The binder covers a surface formed mostly by β-strands, with a few adjoining loops, on a single-stranded DNA-binding protein from Undibacterium. Aliphatic and aromatic side chains lie there among polar and charged ones. The binder is a nanobody, which reaches this surface with its three variable loops, CDR1, CDR2 and CDR3. All structures and binding outcomes described here come from computation, and none from measurement.

Target sequence: MIDGIVAGRMYGVAETRSGQSGSVYVTCKLKVATDEGDTIMCNVITFQQSVRSALMALGDGESVCLSGALTPKVWTDKQGNTRPAIDLIAHAILNVQRGQ

Starting nanobody sequence: QVQLVESGGGSVQAGGSLRLSCAASGQTSSLSTLGWFRQAPGKEREGVAALLPKVGVTYYADSVKGRFTVSLDNAKNTVYLQMNSLKPEDTALYYCAASNSWVFDWEDPDEYGYWGQGTQVTVSA

Predicted structure:
């Protein structure tokens, strides 16, 4: 298990979703900048109520810092091109910056 | 590298049931999103259902909610689509698809890097 911290900007807005068992979760995407100037997409799922509420209050482009279980991924499109990505199960929110 | 092979298609009368299977082989432990798509003749390919097994998340098209169920048998690396209360509108070539990453825009075919060759489902009135 990789526990880590991801700081990034909202790419679009968070969405509340319900699973078949009735569990409530929130999904969102973050754009995460690397020190080389590139960005990586981070796909976030969270079941924690405080994190769900905080993410739902954020708009596109607003900054957030999340901690949780990280899985590094290589995303492959239908043409066979690859790019790095991160899947994150967020357990805590460490910081937000609205209006930036 | 991942290969996906669908099976279980066939012909059935309206109101009937079918269970589609998608056997996955290769580096299957890297797959994070599993999906089902369908394409009727002359129509665009559309999303039917998707599953993110690690977190237990499922998605369904509104047209199939309550009738179709997606599931995974990890021991067999096989994804199933249970299709109940079938309608003539469900007639299509059904495809299995997969991504190495979580896909939240689950109905977008461009998000999936691996595809099966499809299995035909025909529902007669």
């Amino acid at each position: 298990m990789i526990d880590g911290i991801v700081a990034g900007r909202m790419y679009g807005v968070a969405e509340t979703r319900s699973g078949q068992s009735g569990s409530v979760y929130v999904t969102c995407k973050l754009k995460v900048a690397t020190d080389e100037g590139d960005t990586i997409m981070c796909n976030v799922i969270t079941f924690q109520q405080s994190v769900r509420s905080a993410l739902m209050a954020l708009g596109d482009g607003e900054s957030v810092c999340l901690s949780g279980a990280l899985t590094p991924k290589v995303w492959t499109d239908k043409q066979g091109n690859t790019r790095p990505a991160i899947d994150l199960i967020a357990h805590a929110i460490l910081n937000v910056q609205r209006g930036q | 590298q991942v290969q996906l092979v669908e099976s279980g298609g066939g012909s059935v009368q309206a109101g009937g049931s079918l269970r589609l299977s998608c056997a996955a082989s290769g580096q299957t432990s890297s797959l994070s999103t599993l999906g089902w798509f369908r394409q009727a003749p002359g129509k665009e390919r559309e999303g039917v259902a998707a599953l993110l097994p690690k977190v237990g998340v499922t998605y369904y098209a509104d047209s199939v909610k309550g009738r179709f169920t997606v599931s995974l048998d990890n021991a067999k690396n096989t994804v199933y689509l249970q299709m109940n209360s079938l309608k003539p509108e469900d007639t299509a070539l059904y495809y299995c698809a997969a991504s190495n990453s979580w896909v939240f825009d689950w109905e977008d075919p461009d998000e999936y890097g691996y595809w099966g060759q499809g299995t035909q489902v025909t529902v007669s009135a």

Residues are numbered sequentially along each chain, not by an antibody scheme. Each trial edits the best design so far, the incumbent, and is compared with it. The incumbent changes only when an edit is said to be carried forward.

## Trial 1: position 101

Changing serine 101 to valine in CDR3 is predicted to stabilize the complex, and the edit is carried forward. The serine hydrogen-bonds to the target's Asn43 and Asp87 and rests against its Trp75. Valine gives up those bonds but packs against both Lys73 and Trp75, while the binder's Ser32 picks up a bond to Asp87. A small nonpolar group probably suits the indole ring and the lysine's hydrocarbon stem.

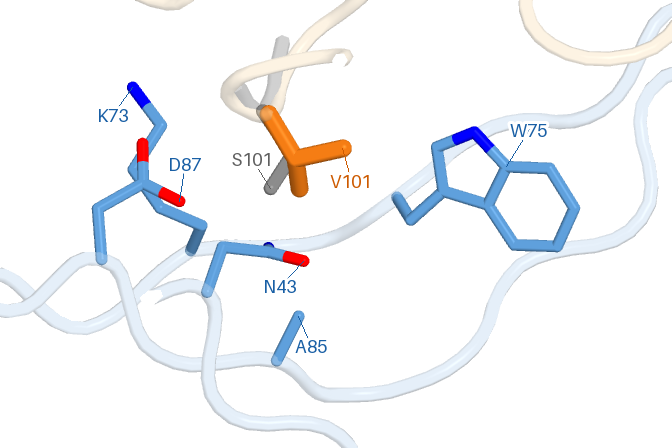
Serine 101 to valine near Asn43, Lys73, Trp75 and Asp87, with the old side chain gray, the new one orange and target residues blue. Here and below, any dashes link polar atoms that lie close in one sampled model; only those that persist from model to model count as bonds in the text.

## Trial 2: position 111

Glutamate 111 to tyrosine, in CDR3, scores below the incumbent. The glutamate only grazes the target's Lys29 and Trp75, whereas tyrosine packs on Trp75 and makes a backbone hydrogen bond to it. However, the binder's Ser30, Ser32 and Phe104 each lose a hydrogen bond, which may outweigh the gains.

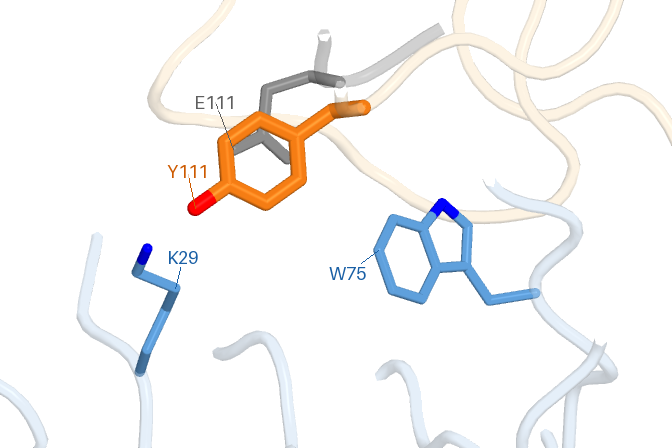
Glutamate 111 to tyrosine beside the target's Lys29 and Trp75.

## Trial 3: position 55

In CDR2, valine 55 to tyrosine is expected to hurt. Valine lies against the target's Phe47 and Ile89, and the larger ring also reaches Ile45. Yet the binder's Ser30, Ser32 and Lys54 lose hydrogen bonds, suggesting that this hydrophobic patch takes extra bulk only at the expense of other contacts.

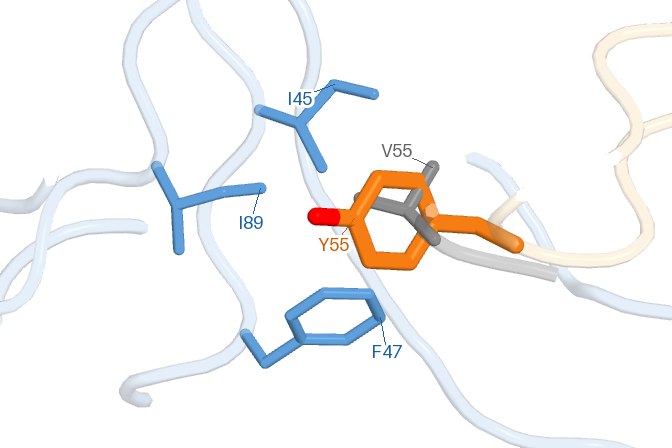
Valine 55 to tyrosine with the target's Ile45, Phe47 and Ile89.

## Trial 4: position 100

Replacing CDR3 asparagine 100 with arginine is predicted to destabilize the complex severely. Asparagine fits closely along a target strand, bonding through its backbone to Lys73, packing on Val74 and Trp75, and hydrogen-bonding to both the backbone and side chain of Thr76. Arginine merely brushes Lys73 and Val74, probably being too long to reproduce this arrangement.

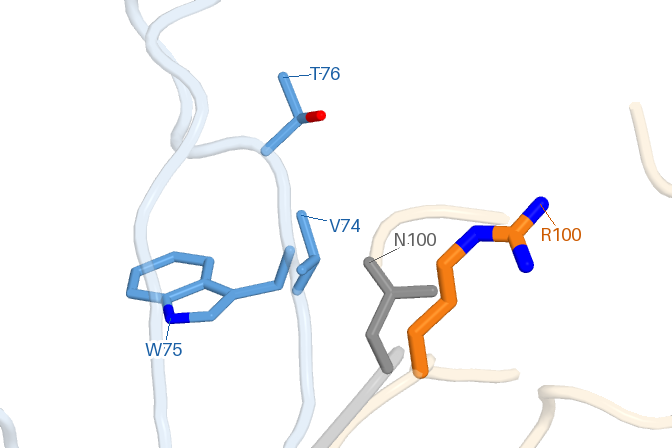
Asparagine 100 to arginine beside the target's Val74, Trp75 and Thr76.

## Trial 5: position 99

Serine 99 to threonine, also in CDR3, scores below the incumbent. Either residue has only marginal contact with the target's Trp75. The added methyl may nudge the loop, since the binder's Asn100 trades its backbone bond to Lys73 for a bond to the Val74 backbone, and two CDR1 hydrogen bonds disappear.

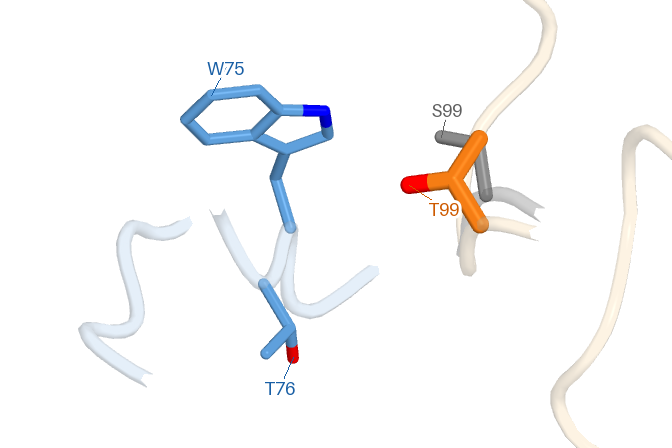
Serine 99 to threonine near the target's Trp75 and Thr76.

## Trial 6: position 114

With CDR3 tyrosine 114 changed to histidine, the design scores level with the incumbent. Tyrosine packs against the target's Thr76, while histidine finds no lasting partner. This contact appears dispensable.

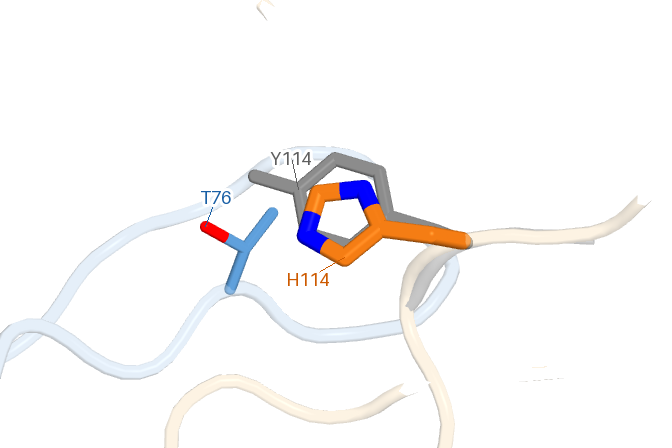
Tyrosine 114 to histidine beside the target's Thr76.

## Trial 7: positions 100 and 104

Two CDR3 edits, asparagine 100 to phenylalanine and phenylalanine 104 to glutamine, are together expected to hurt badly. Phe100 cannot make the asparagine's hydrogen bonds to the target's Thr76. The original Phe104 covers the target's Thr27, Cys28, Lys29, Asn43, Val44 and Ile45, whereas glutamine bonds to Thr27 and touches Glu15, and the whole binder shifts. Either the lost polar fit or the lost aromatic packing could be responsible.

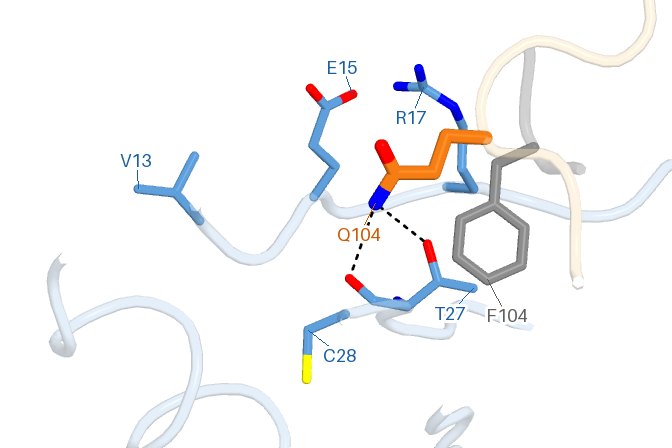
Phenylalanine 104 to glutamine near the target's Glu15, Arg17, Thr27 and Cys28, with the old binder overlaid on the new pose.

## Trial 8: positions 99 and 113

Serine 99 to asparagine with glycine 113 to aspartate, both in CDR3, is predicted to destabilize the complex. Position 99 loses its faint contact with the target's Trp75, and position 113 stays marginal near Thr76. The likelier cost is indirect, as the binder's Asn100 loses its packing on Val74 and Trp75 and its bond to the Thr76 backbone.

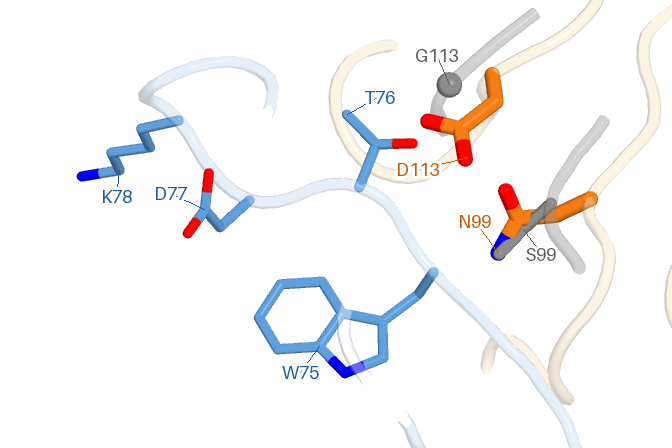
Glycine 113 to aspartate and serine 99 to asparagine near the target's Trp75, Thr76, Asp77 and Lys78.

## Trial 9: position 59

Tyrosine 59 to histidine, in CDR2, is expected to hurt. Packing against the target's Arg17, a favorable partner for an aromatic ring, gives way to a hydrogen bond with its Tyr25. The binder's Asn100 also loses its bonds to Thr76, so the cost need not be local.

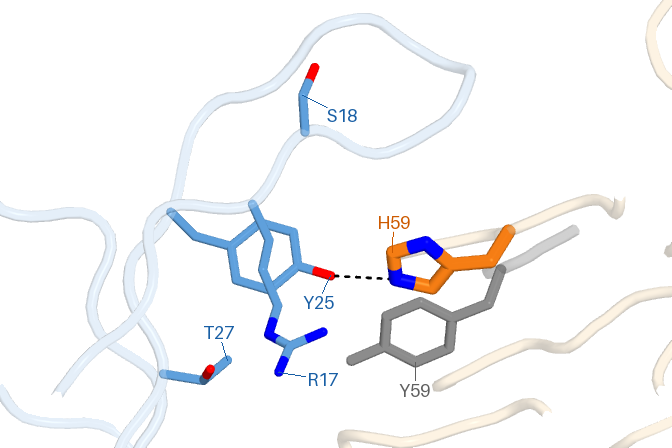
Tyrosine 59 to histidine near the target's Arg17, Ser18, Tyr25 and Thr27.

## Trial 10: positions 56 and 106

Glycine 56 to aspartate in CDR2, with tryptophan 106 to phenylalanine in CDR3, scores above the incumbent, and both edits are carried forward. Neither position touches the target consistently, before or after. The binder's Glu111 regains a backbone hydrogen bond to the target's Trp75, lost in trial 1, but the contacts do little to explain the result, and neither edit can be credited alone.

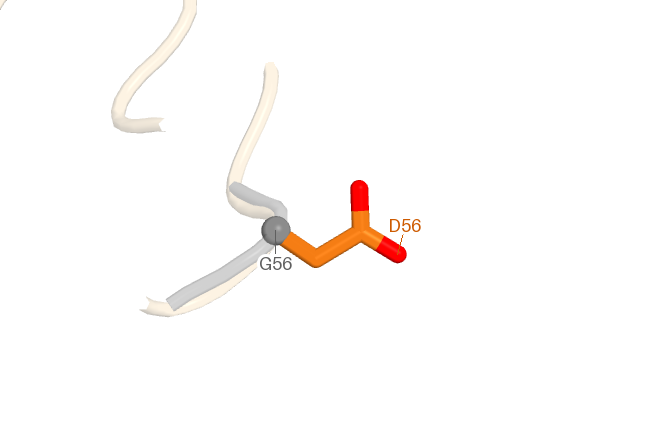
Glycine 56 to aspartate, with no target residue close enough to be drawn.

## Trial 11: position 102

Changing CDR3 tryptophan 102 to phenylalanine is expected to help, and the edit is carried forward. The smaller ring keeps the packing on the target's Ile45, Asp87 and Ile89 and the backbone bond to Asp87, while releasing Asn43 and Leu88. The binder's Lys54 now reaches Ile89 and its Thr58 bonds to Gln20, although Tyr59 leaves Arg17. A more compact ring may let CDR2 settle differently.

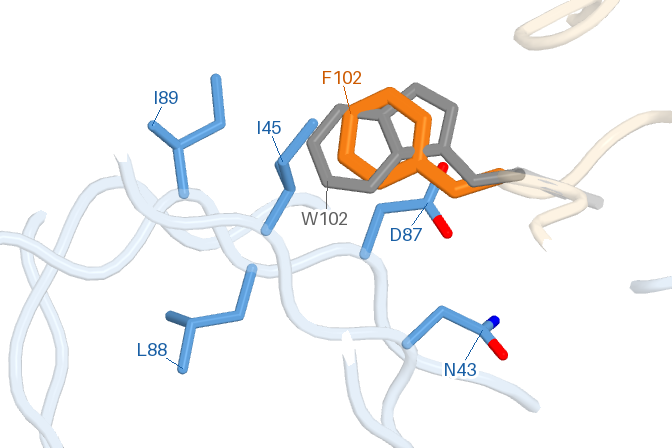
Tryptophan 102 to phenylalanine among the target's Asn43, Ile45, Asp87, Leu88 and Ile89.

## Trial 12: positions 58 and 102

Threonine 58 to leucine in CDR2, combined with phenylalanine 102 to alanine, scores far below the incumbent. Leucine still touches the target's Gln20 but has no hydroxyl to bond with it. Alanine keeps the backbone bond to Asp87 and loses all the ring's packing. Uncovering the target's Ile45 and Ile89 is plausibly the greater cost, though the edits are not separated.

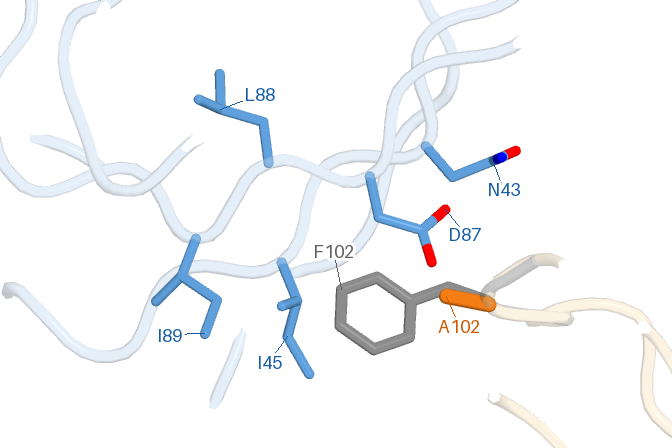
Phenylalanine 102 to alanine among the target's Asn43, Ile45, Asp87, Leu88 and Ile89.

## Trial 13: positions 58 and 99

Threonine 58 to proline with serine 99 to alanine is predicted to destabilize the complex. Proline loses the hydrogen bond to the target's Gln20 and most of the packing there, and alanine no longer grazes Trp75. Proline could also constrain the CDR2 backbone, but either edit may contribute.

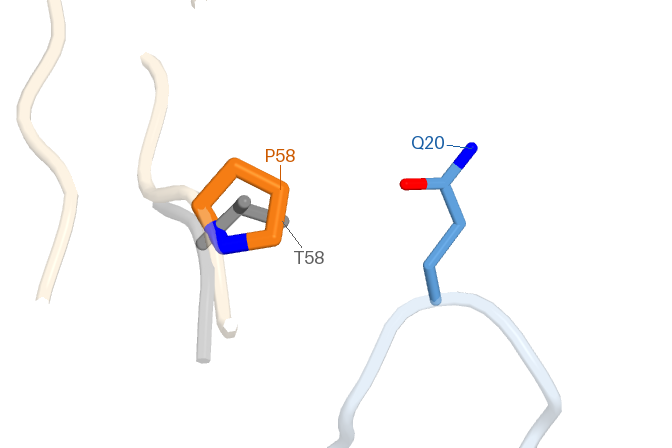
Threonine 58 to proline beside the target's Gln20.

## Trial 14: positions 102 and 113

Phenylalanine 102 to arginine with glycine 113 to alanine is expected to hurt greatly. Arginine forms a salt bridge with the target's Asp87 but leaves Ile45, while alanine packs on Thr76. The binder's Ser32 loses its bond to Asp87, and its Lys54 lets go of Thr71 and Ile89. The new charge pair seems a poor substitute for a ring in this partly hydrophobic site, although the alanine may share the cost.

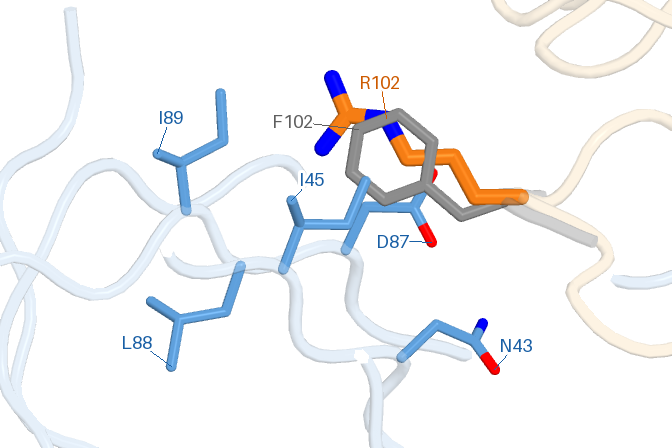
Phenylalanine 102 to arginine among the target's Asn43, Ile45, Asp87, Leu88 and Ile89.

## Trial 15: position 52

Leucine 52 to isoleucine, in CDR2, is expected neither to help nor to hurt. Leucine scarcely reaches the target's Ile45 and its isomer makes no persistent contact, so little is at stake in the exchange.

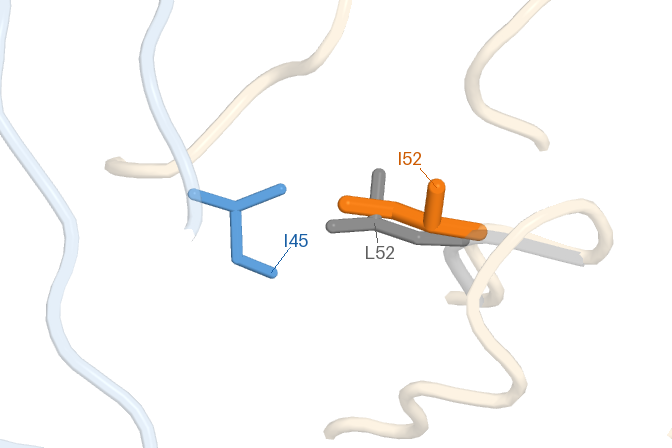
Leucine 52 to isoleucine near the target's Ile45.

## Trial 16: positions 113 and 114

Glycine 113 to serine with tyrosine 114 to methionine leaves predicted stability about unchanged. Serine only skims the target's Thr76, and methionine drops the tyrosine's packing there. The binder's Asn100 loses its Thr76 bonds but gains one to the Val74 backbone, and its Asp110 packs on Lys78. Losing the Thr76 bonds is thus not always costly.

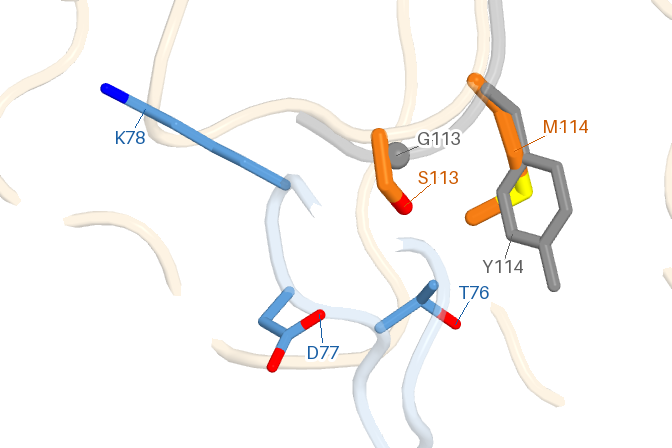
Glycine 113 to serine and tyrosine 114 to methionine near the target's Thr76, Asp77 and Lys78.

## Trial 17: position 54

In CDR2, lysine 54 to tyrosine scores below the incumbent. Lysine hydrogen-bonds to the target's Thr71 and packs on Ile89, while tyrosine holds neither contact. A flexible chain with a polar tip apparently serves both partners better than a rigid ring does.

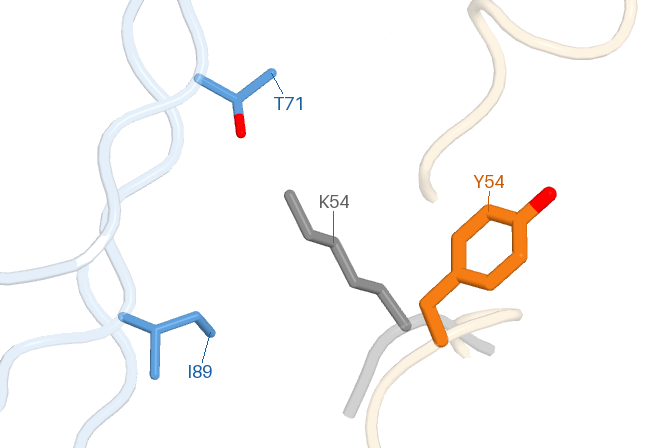
Lysine 54 to tyrosine near the target's Thr71 and Ile89.

## Trial 18: positions 99 and 102

Serine 99 to asparagine with phenylalanine 102 to tyrosine is predicted to destabilize the complex. Tyrosine gains contact with the target's Asn43 but loses Ile89, Asn99 stays clear of the target, and the binder's Asn100 loses its Thr76 bonds. Every design that replaces Ser99 has fared worse, so the tyrosine's hydroxyl cannot be singled out.

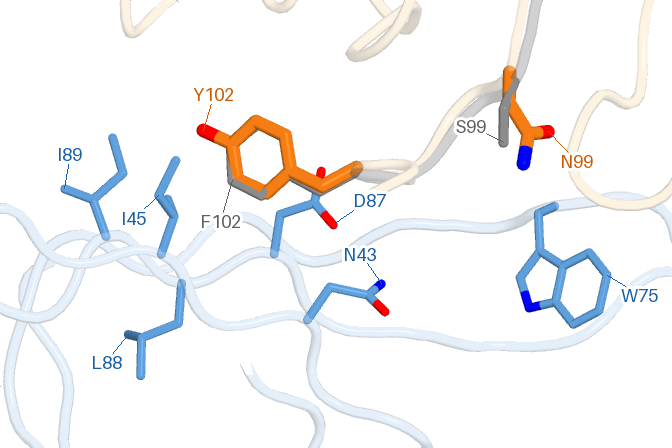
Phenylalanine 102 to tyrosine and serine 99 to asparagine near the target's Asn43, Ile45, Trp75, Asp87 and Ile89.

## Trial 19: position 30

Serine 30 to glycine, in CDR1, scores about the same as the incumbent. The hydrogen bond to the target's Lys73 comes from the backbone, so it survives removal of the side chain. The binder's Thr58 loses contact with Gln20 at no evident cost.

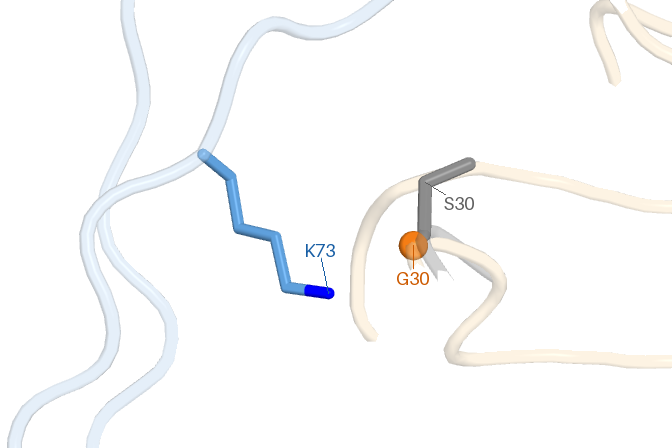
Serine 30 to glycine beside the target's Lys73.

## The final design and the target's preferences

The best design is the one from trial 11, carrying Asp56, Val101, Phe102 and Phe106. It scores far above the starting nanobody, and its interface is modelled with confidence.

Final nanobody sequence: QVQLVESGGGSVQAGGSLRLSCAASGQTSSLSTLGWFRQAPGKEREGVAALLPKVDVTYYADSVKGRFTVSLDNAKNTVYLQMNSLKPEDTALYYCAASNVFVFDFEDPDEYGYWGQGTQVTVSA

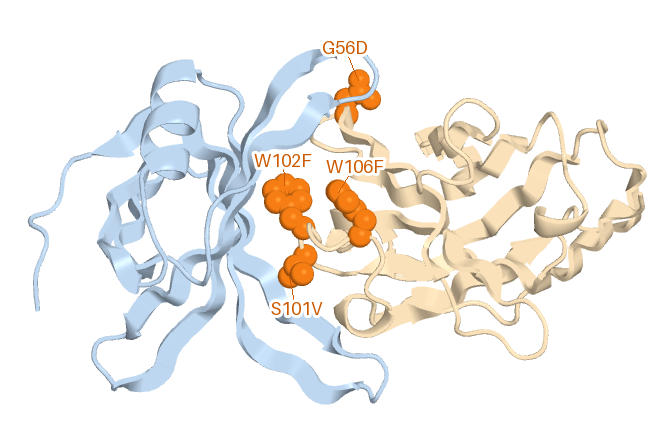
The whole final complex, with the target pale blue, the binder pale orange and the side chains that differ from the start as orange spheres.

The predictions favor an interface centered on CDR3. Position 100 suits a short polar residue, asparagine, along the target's Lys73 to Thr76, and position 101 a small hydrophobic one, valine, against Lys73 and Trp75. At 102, phenylalanine is preferred to tryptophan over the target's Ile45 and Ile89. Phe104 covers the neighboring strands and appears worth keeping, though it is never edited alone.

Around this core, the predictions favor the binder's flexible Lys54, compact Val55 and small Ser99, with Glu111 forming a salt bridge to the target's Lys29. The binder's Asp56 and Phe106 are supported only as a pair, while positions 30, 52 and 114 tolerate the changes tried. They argue against arginine at 100, tyrosine at 54, 55 or 111, histidine at 59 and, from paired edits, removing the ring at 102. Above all, they disfavor gaining a local contact at the price of established ones elsewhere.